The target was the MIP18 family-like domain-containing protein.

Target sequence: MDVDSLPGLAGEIVAALKGITDPEIGGNIVDLGLIYDVTVDVGGRALVVMTTTSRGCPAAGFLQQAVQAAVEAVDGVNAAVVELTYIPHWTPDLIRSGVFPATVRH

Starting minibinder sequence: QKRLLKAIKFYYEFVYIFKNAKSKEELLKLISELVEEYDDNYFNTLYNIIIRQIKKRGDSKEDREKIFERFTKIMEGLFEFLIKKEKKQ

A model of the two together, with the target as the first chain:
Amino acid sequence: MDVDSLPGLAGEIVAALKGITDPEIGGNIVDLGLIYDVTVDVGGRALVVMTTTSRGCPAAGFLQQAVQAAVEAVDGVNAAVVELTYIPHWTPDLIRSGVFPATVRH
Amino acid sequence: QKRLLKAIKFYYEFVYIFKNAKSKEELLKLISELVEEYDDNYFNTLYNIIIRQIKKRGDSKEDREKIFERFTKIMEGLFEFLIKKEKKQ
Repeated sequence: MDVDSLPGLAGEIVAALKGITDPEIGGNIVDLGLIYDVTVDVGGRALVVMTTTSRGCPAAGFLQQAVQAAVEAVDGVNAAVVELTYIPHWTPDLIRSGVFPATVRH
Repeated sequence: QKRLLKAIKFYYEFVYIFKNAKSKEELLKLISELVEEYDDNYFNTLYNIIIRQIKKRGDSKEDREKIFERFTKIMEGLFEFLIKKEKKQ
């Protein structure tokens, strides 16, 4: 689940996703560990696997639609699918090393 | 409440610009000016996404309709989020 090391087009997608801020807790969704995986096939079809901080998060709809639109906007992406999952459940331990750790919660 | 009313005002101003701008260049300029007026984290996120959509796509009717659909879907999610926050107050 370390999406920061992804090469090529997948890495460009991750960079675009860093522009999306979680409206509930602040901070970009990549650094918060909300993006579990990004894959792109040879035809430019992207799959993003993501989560929210809890099941039933009121921001889930906003985040899913923002991710969908952001991925579609990346040059070379011809189609995007965004999958929301809670397996594994998100925990504060998924927040990236070097992100402000004083606000981490159990 | 204040955030919800602000988002509703932003939505209607964006719709007006989107329906009346005559070119991609005018659309980009007017949306940029709108977002600067609001200076809000939610709208900055939305702005970055929509600007990239506009720059990537052409300026056909189909392109404009697709961008507007994405904007509308994102705003619907934001309205739902803000409404739920207001109910907890």

All structures and effects on binding were predicted by computer, and none was measured.

The first mutant changed binder Leu78 to Tyr, and predicted affinity fell sharply. Leu78, in helix 4, had only grazed the target's Phe62. With tyrosine there, the binder could not be placed on the target with confidence. The larger ring may not have fitted, and the starting design remained the incumbent.

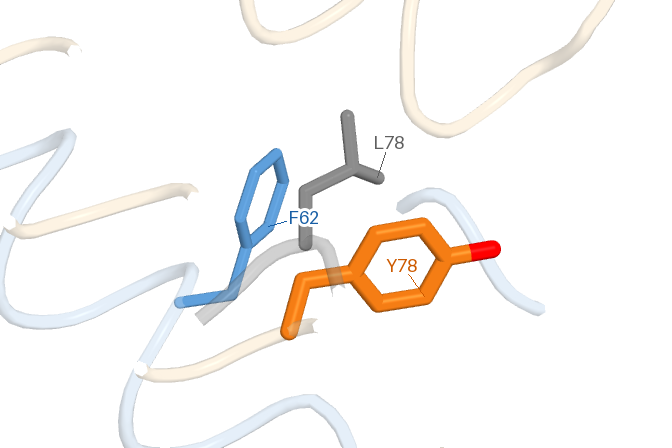
Leu78 to Tyr beside target Phe62, with the old side chain in gray, the new one in orange and the target residue in blue. Here and below, any dashes link polar atoms that lie close in one sampled model; a bond that most other predictions lack is treated as absent in the text.

Combining Arg52 to Phe, Leu78 to Phe and Phe81 to Tyr was predicted to destabilize the complex severely. Binder Arg52, in helix 3, had brushed target Ala16 and Ala73, while Phe81, in helix 4, had rested against target Pro23, Glu24, Pro58 and Ala59. No reliable arrangement emerged, and the three mutations could not be judged separately.

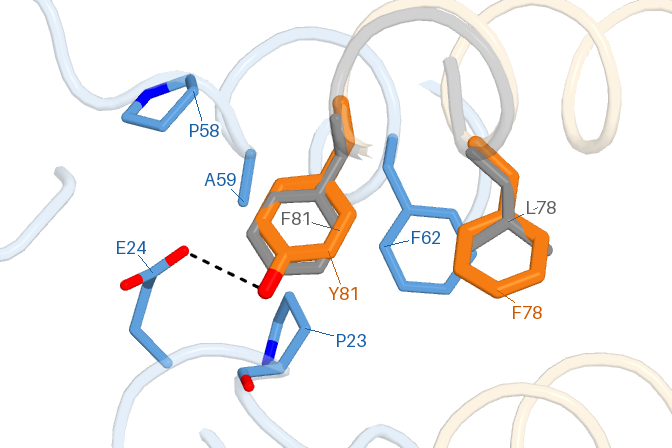
Phe81 to Tyr and Leu78 to Phe, with target Pro23, Glu24, Pro58, Ala59 and Phe62.

With Ile74 to Val, computed binding went up. The shorter helix 4 side chain kept target Phe62 and Gln65 but no longer packed against Ala66. Binder Asn41 and Thr45 gained contacts with target Thr21, and binder Tyr42 with target Phe62, although binder Gln53 and Arg57 lost their bonds to target Glu72. Removing a methyl group perhaps let the helices settle differently. This mutant became the incumbent.

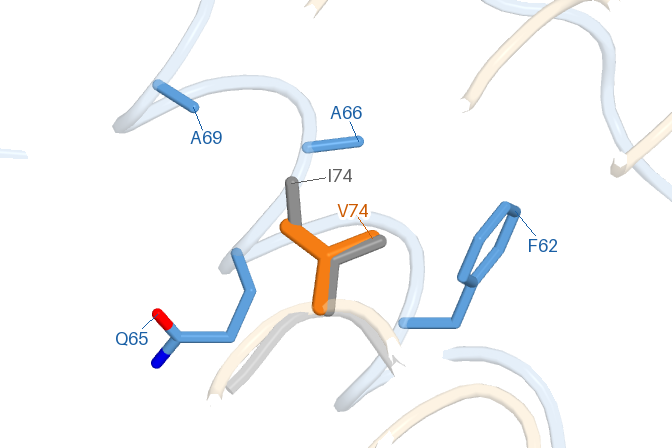
Ile74 to Val, with target Phe62, Gln65, Ala66 and Ala69.

Changing Asn41 to Arg made predicted affinity much lower. The asparagine in helix 3 had nestled against target Thr21, whereas arginine only skimmed that residue and target Gly26. Binder Tyr42 and Thr45 also came away from target Phe62, suggesting that a long, charged side chain beside this target loop disturbed the neighbouring packing.

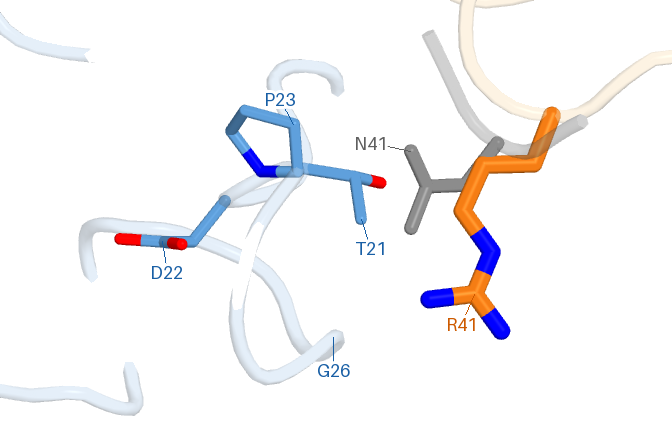
Asn41 to Arg, with target Thr21, Asp22, Pro23 and Gly26.

Arg52 to Ala was paired with Lys88 to Gln, and predicted affinity rose. In the incumbent, binder Arg52 had leaned on target Ala16, while alanine just touched target Ala73. Binder position 88 made no lasting contact in either form. Binder Arg57 regained its salt bridge to target Glu72, and binder Arg70 packed against target Ala69. Shedding a bulky side chain may have eased the fit, but neither mutation was tested alone. Both were carried forward.

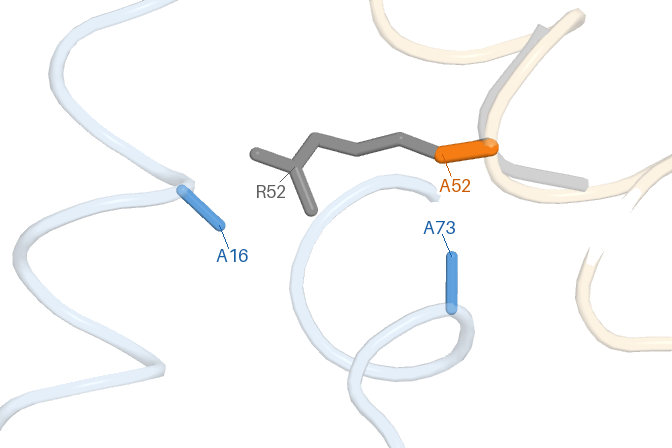
Arg52 to Ala, with target Ala16 and Ala73.

A mutant carrying Arg70 to Lys and Lys73 to Gln sent computed binding steeply down. Both positions lay in helix 4. Lys70 preserved the salt bridge to target Glu72 but lacked arginine's packing against that residue and target Ala69. Gln73 hardly reached target Gln65, against which lysine had lain, and binder Arg57 lost its salt bridge. Several modest losses may have added up.

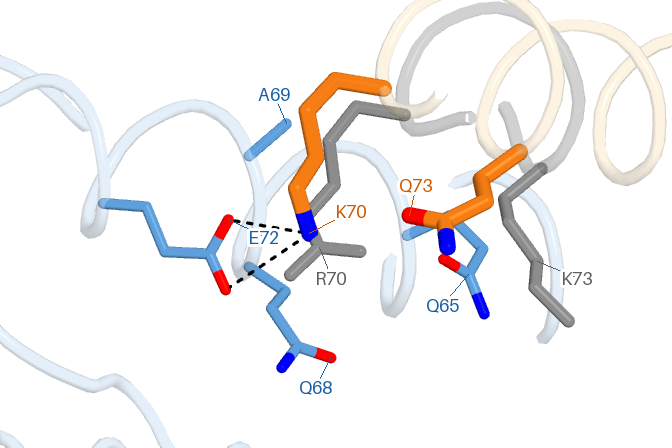
Arg70 to Lys and Lys73 to Gln, with target Gln65, Gln68, Ala69 and Glu72.

When Ala52 to Val came with Lys56 to Phe, predicted affinity fell far below the incumbent's. Binder Lys56, in helix 3, had hydrogen-bonded to the backbone of target Glu72, Val74 and Val77, where a target helix gave way to a loop. Phenylalanine had no side-chain donor to offer those carbonyls. That was a plausible cause, but the modelled complex was too uncertain to inspect, and the valine may have contributed.

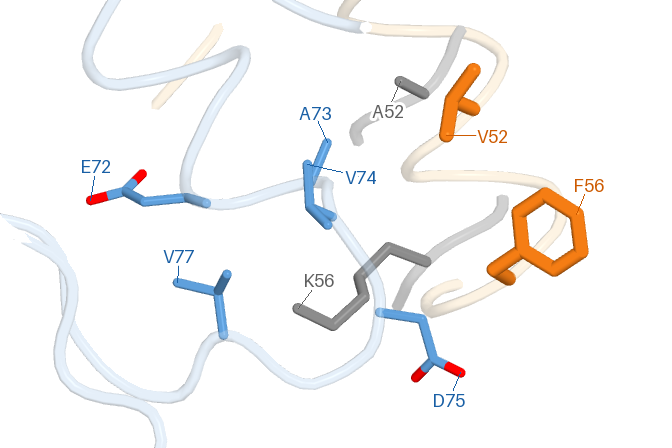
Lys56 to Phe and Ala52 to Val, with target Glu72, Ala73, Val74, Asp75 and Val77.

Together, Arg57 to Gln, Lys73 to Ile and Leu78 to Glu were predicted to destabilize the complex greatly. The binder's loop residue Arg57 had paired with target Glu72, while its Lys73 and Leu78 had lain against target Gln65 and Phe62, respectively. The mutant yielded no trustworthy binding geometry. Removing a salt bridge and putting a carboxylate beside an aromatic ring could each have been costly.

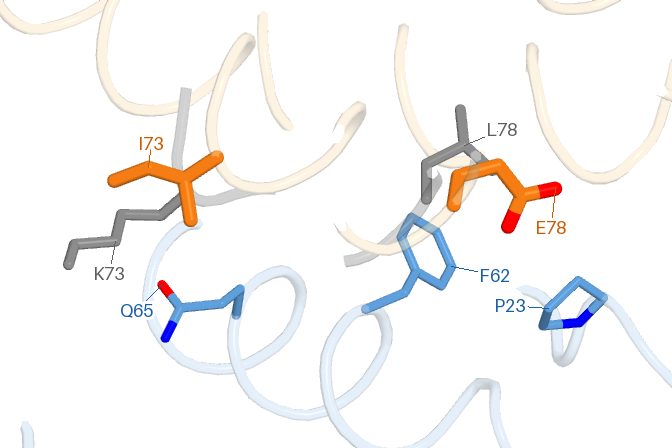
Lys73 to Ile and Leu78 to Glu, with target Pro23, Phe62 and Gln65.

For Ile49 to Ala plus Lys56 to Arg, predicted affinity was far lower. In helix 3, Ile49 had covered target Ala66 and Ala69, but alanine reached only Ala66. Binder Arg56 formed a new salt bridge with target Asp75, yet of lysine's backbone hydrogen bonds it retained only the one to target Val77. The added charge pair apparently could not make up for the lost packing and backbone bonds.

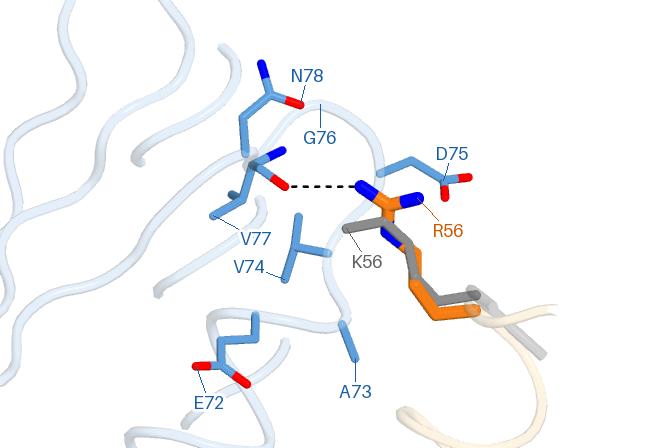
Lys56 to Arg, with the target stretch from Glu72 to Asn78.

The next mutant brought together Val74 to Ile, Gly77 to Ala and Phe81 to Tyr, and it was predicted to stabilize the complex. All three lay in helix 4. Restoring Ile74 recovered packing against target Ala66. Ala77 met target Phe62 and Gln65, where glycine had scarcely touched the surface, and alanine may also have steadied the helix. Tyr81 kept the old ring's contacts and added a hydrogen bond to target Glu24, which binder Lys85 now packed against too.

In exchange, binder Arg57 lost its salt bridge and binder Lys73 its packing with target Gln65. No single mutation could take the credit, though tyrosine at position 81 was evidently compatible with this interface. All three passed into the new incumbent.

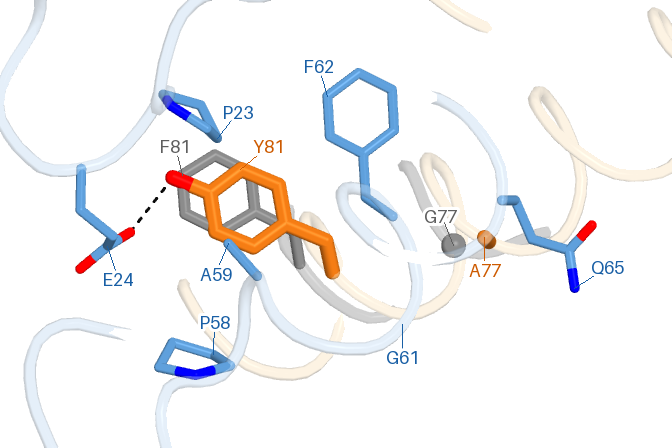
Phe81 to Tyr and Gly77 to Ala, with target Pro23, Glu24, Pro58, Phe62 and Gln65.

On its own, Arg70 to Lys left predicted affinity about the same. Lysine kept the salt bridge to target Glu72 and gave up target Ala69, which binder Ile74 picked up. This cast suspicion on Lys73 to Gln in the earlier pair, although the surrounding sequence had since changed. The incumbent kept its arginine.

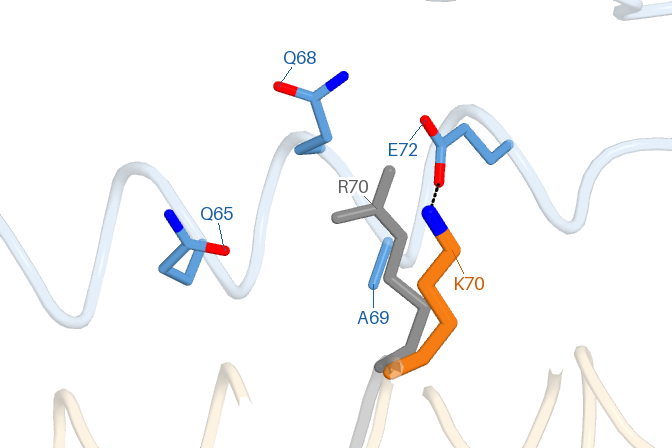
Arg70 to Lys, with target Gln65, Gln68, Ala69 and Glu72.

After Asn41 to Asp and Gln53 to Leu, computed binding went down sharply. Binder Asn41 had packed against target Thr21 and Pro23, whereas aspartate held no persistent contact, perhaps repelled by that acidic loop. Farther along helix 3, Leu53 lay against target Glu72 and Ala73 but could not replace glutamine's hydrogen bond to the backbone of target Ala69. Either loss could have mattered.

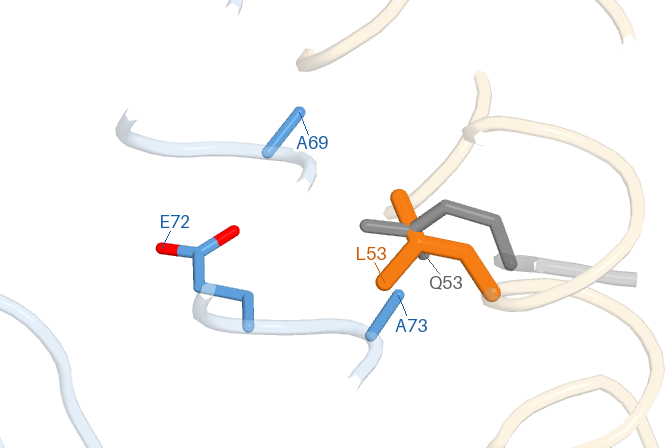
Gln53 to Leu, with target Ala69, Glu72 and Ala73.

Leu78 to Phe, as a single mutation, produced a large fall in predicted affinity. Both side chains packed against target Phe62, so that contact alone did not explain it. Binder Tyr42 shifted from target Phe62 to Pro23, binder Asn41 left that proline, and binder Asn48 lost its hydrogen bond to the backbone of target Gly19. The bigger ring may have nudged helix 3 out of position.

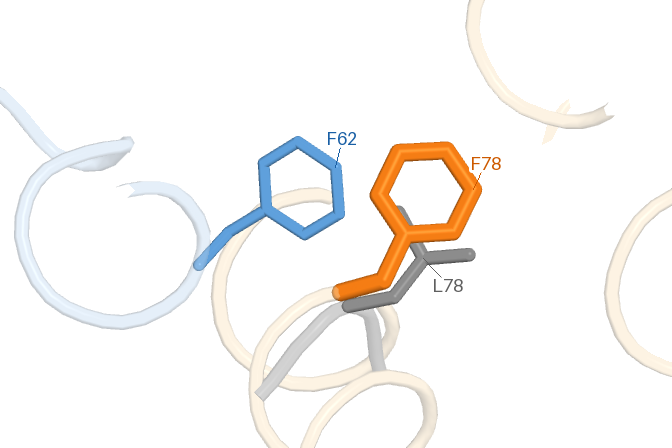
Leu78 to Phe, with target Phe62.

Mutating Tyr42 to Ser was predicted to destabilize the complex strongly. From helix 3, the tyrosine had pressed against target Phe62, while serine made only glancing contact with it and with target Pro23. Binder Asn41 also lost its packing with that proline. A small polar residue probably left too much of this hydrophobic patch uncovered.

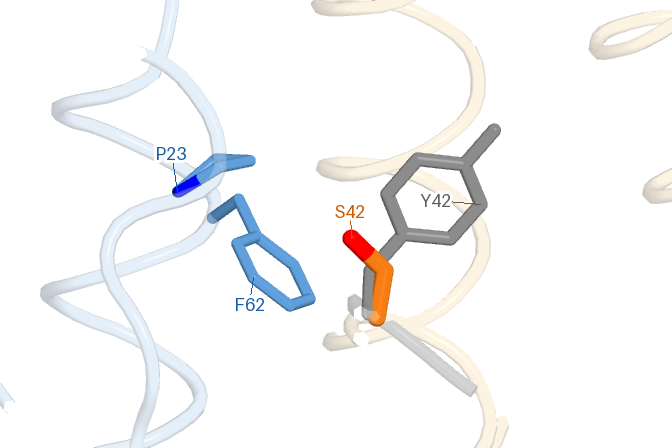
Tyr42 to Ser, with target Pro23 and Phe62.

With Arg70 to Gln and Leu78 to Ile, predicted affinity was lower. Binder Gln70 made a hydrogen bond to target Glu72 in place of the salt bridge and no longer covered target Ala69. Binder Ile78 still met target Phe62, while binder Ile74 traded target Gln65 for Ala69. The missing charge was a reasonable suspect, but so was isoleucine's different branching.

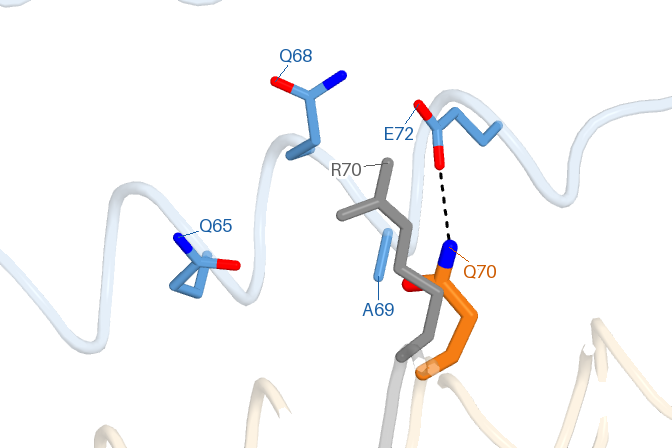
Arg70 to Gln, with target Gln65, Gln68, Ala69 and Glu72.

Phe14 to Met left computed binding essentially unchanged. This position sat in the binder's helix 1, and neither side chain made sustained contact with the target. Packing against target Ala69 passed from binder Arg70 to Ile74, and the mutation was not kept.

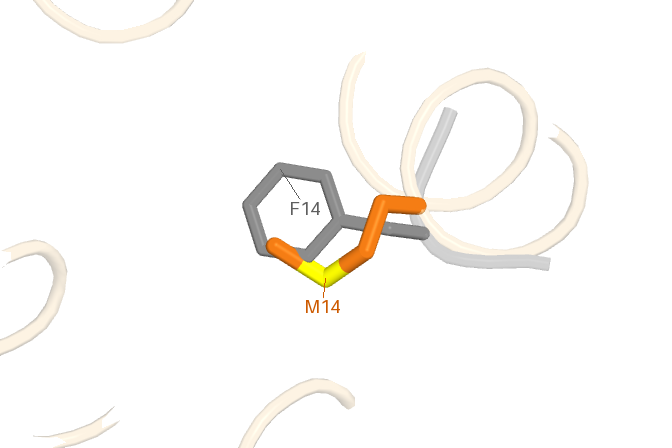
Phe14 to Met, with no target residue near enough to be drawn.

Leu78 to Phe was then joined by Lys84 to Glu, and predicted affinity fell steeply. These helix 4 positions kept their respective contacts with target Phe62 and Pro58. Although binder Arg57 and Lys73 recovered their earlier contacts, binder Asn41 lost target Thr21 and Pro23, and binder Thr45 lost its bond to the Thr21 backbone. Because Phe78 had already been costly alone, the result said little about the charge reversal.

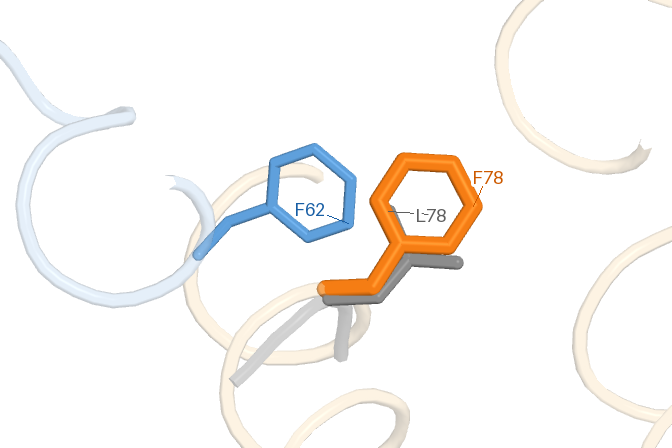
Leu78 to Phe in the double mutant, with target Phe62.

Pairing Arg57 to Leu with Lys85 to Tyr gave much lower predicted affinity. Binder Arg57 had only brushed target Glu72, and leucine found no regular partner. In helix 4, Lys85 had packed against target Glu24 and formed a salt bridge with it, whereas tyrosine merely grazed target Glu24 and Pro58. The lost charge pair seemed the likelier cause, though it was not isolated.

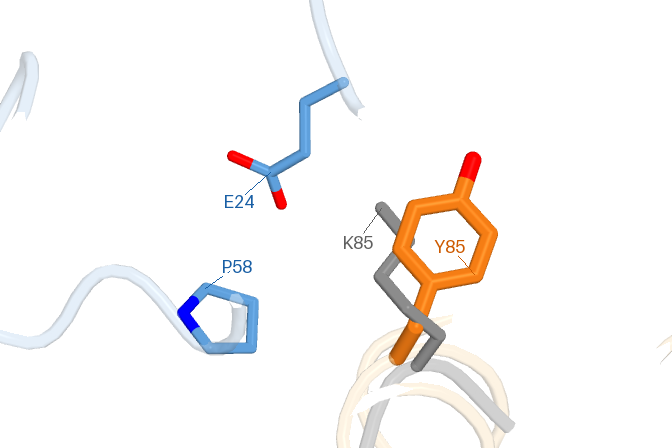
Lys85 to Tyr, with target Glu24 and Pro58.

The best design overall was therefore the incumbent carrying Arg52 to Ala, Gly77 to Ala, Phe81 to Tyr and Lys88 to Gln, with position 74 back at its original isoleucine. Its predicted affinity was far higher than the starting design's, and its interface was modelled with confidence.

Final sequence: QKRLLKAIKFYYEFVYIFKNAKSKEELLKLISELVEEYDDNYFNTLYNIIIAQIKKRGDSKEDREKIFERFTKIMEALFEYLIKKEKQQ

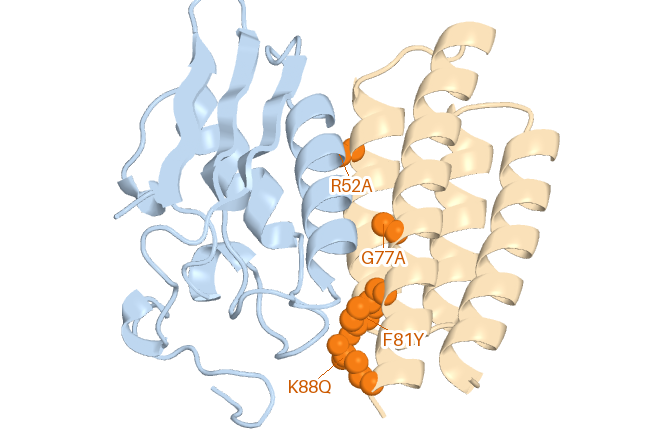
The whole final complex, with the target in pale blue, the binder in pale orange and the side chains that differ from the start as orange spheres.

The predictions favored a binder whose helices 3 and 4 fitted closely around target Phe62 and the alanine-rich helix face beside it. On the binder, that meant an aromatic Tyr42, a compact Thr45, aliphatic side chains at Ile49 and Ile74, and leucine at position 78, where every mutant carrying a replacement did worse. Small alanines at 52 and 77 belonged to improved designs, though each arrived with other mutations.

Around that core, the predictions favored polar groups matched to the target's backbone and acidic residues. Binder Asn41 fitted against the target's Thr21 loop, and binder Thr45, Asn48, Gln53 and Lys56 hydrogen-bonded to the target backbone. A positive charge at binder position 70, either arginine or lysine, suited target Glu72. Binder Tyr81 laid its ring against target Pro23 and Pro58 and, together with binder Lys85, engaged target Glu24.

The clearest things to avoid in the binder, on these predictions, were an aromatic ring at 78, arginine at 41 and serine at 42. Combined mutations also argued, less directly, against acids at 41 or 78, shortening Ile49, and replacing Gln53, Lys56 or Lys85. Added bulk or a new salt bridge did not raise predicted affinity when it came at the expense of hydrogen bonds to the target's backbone.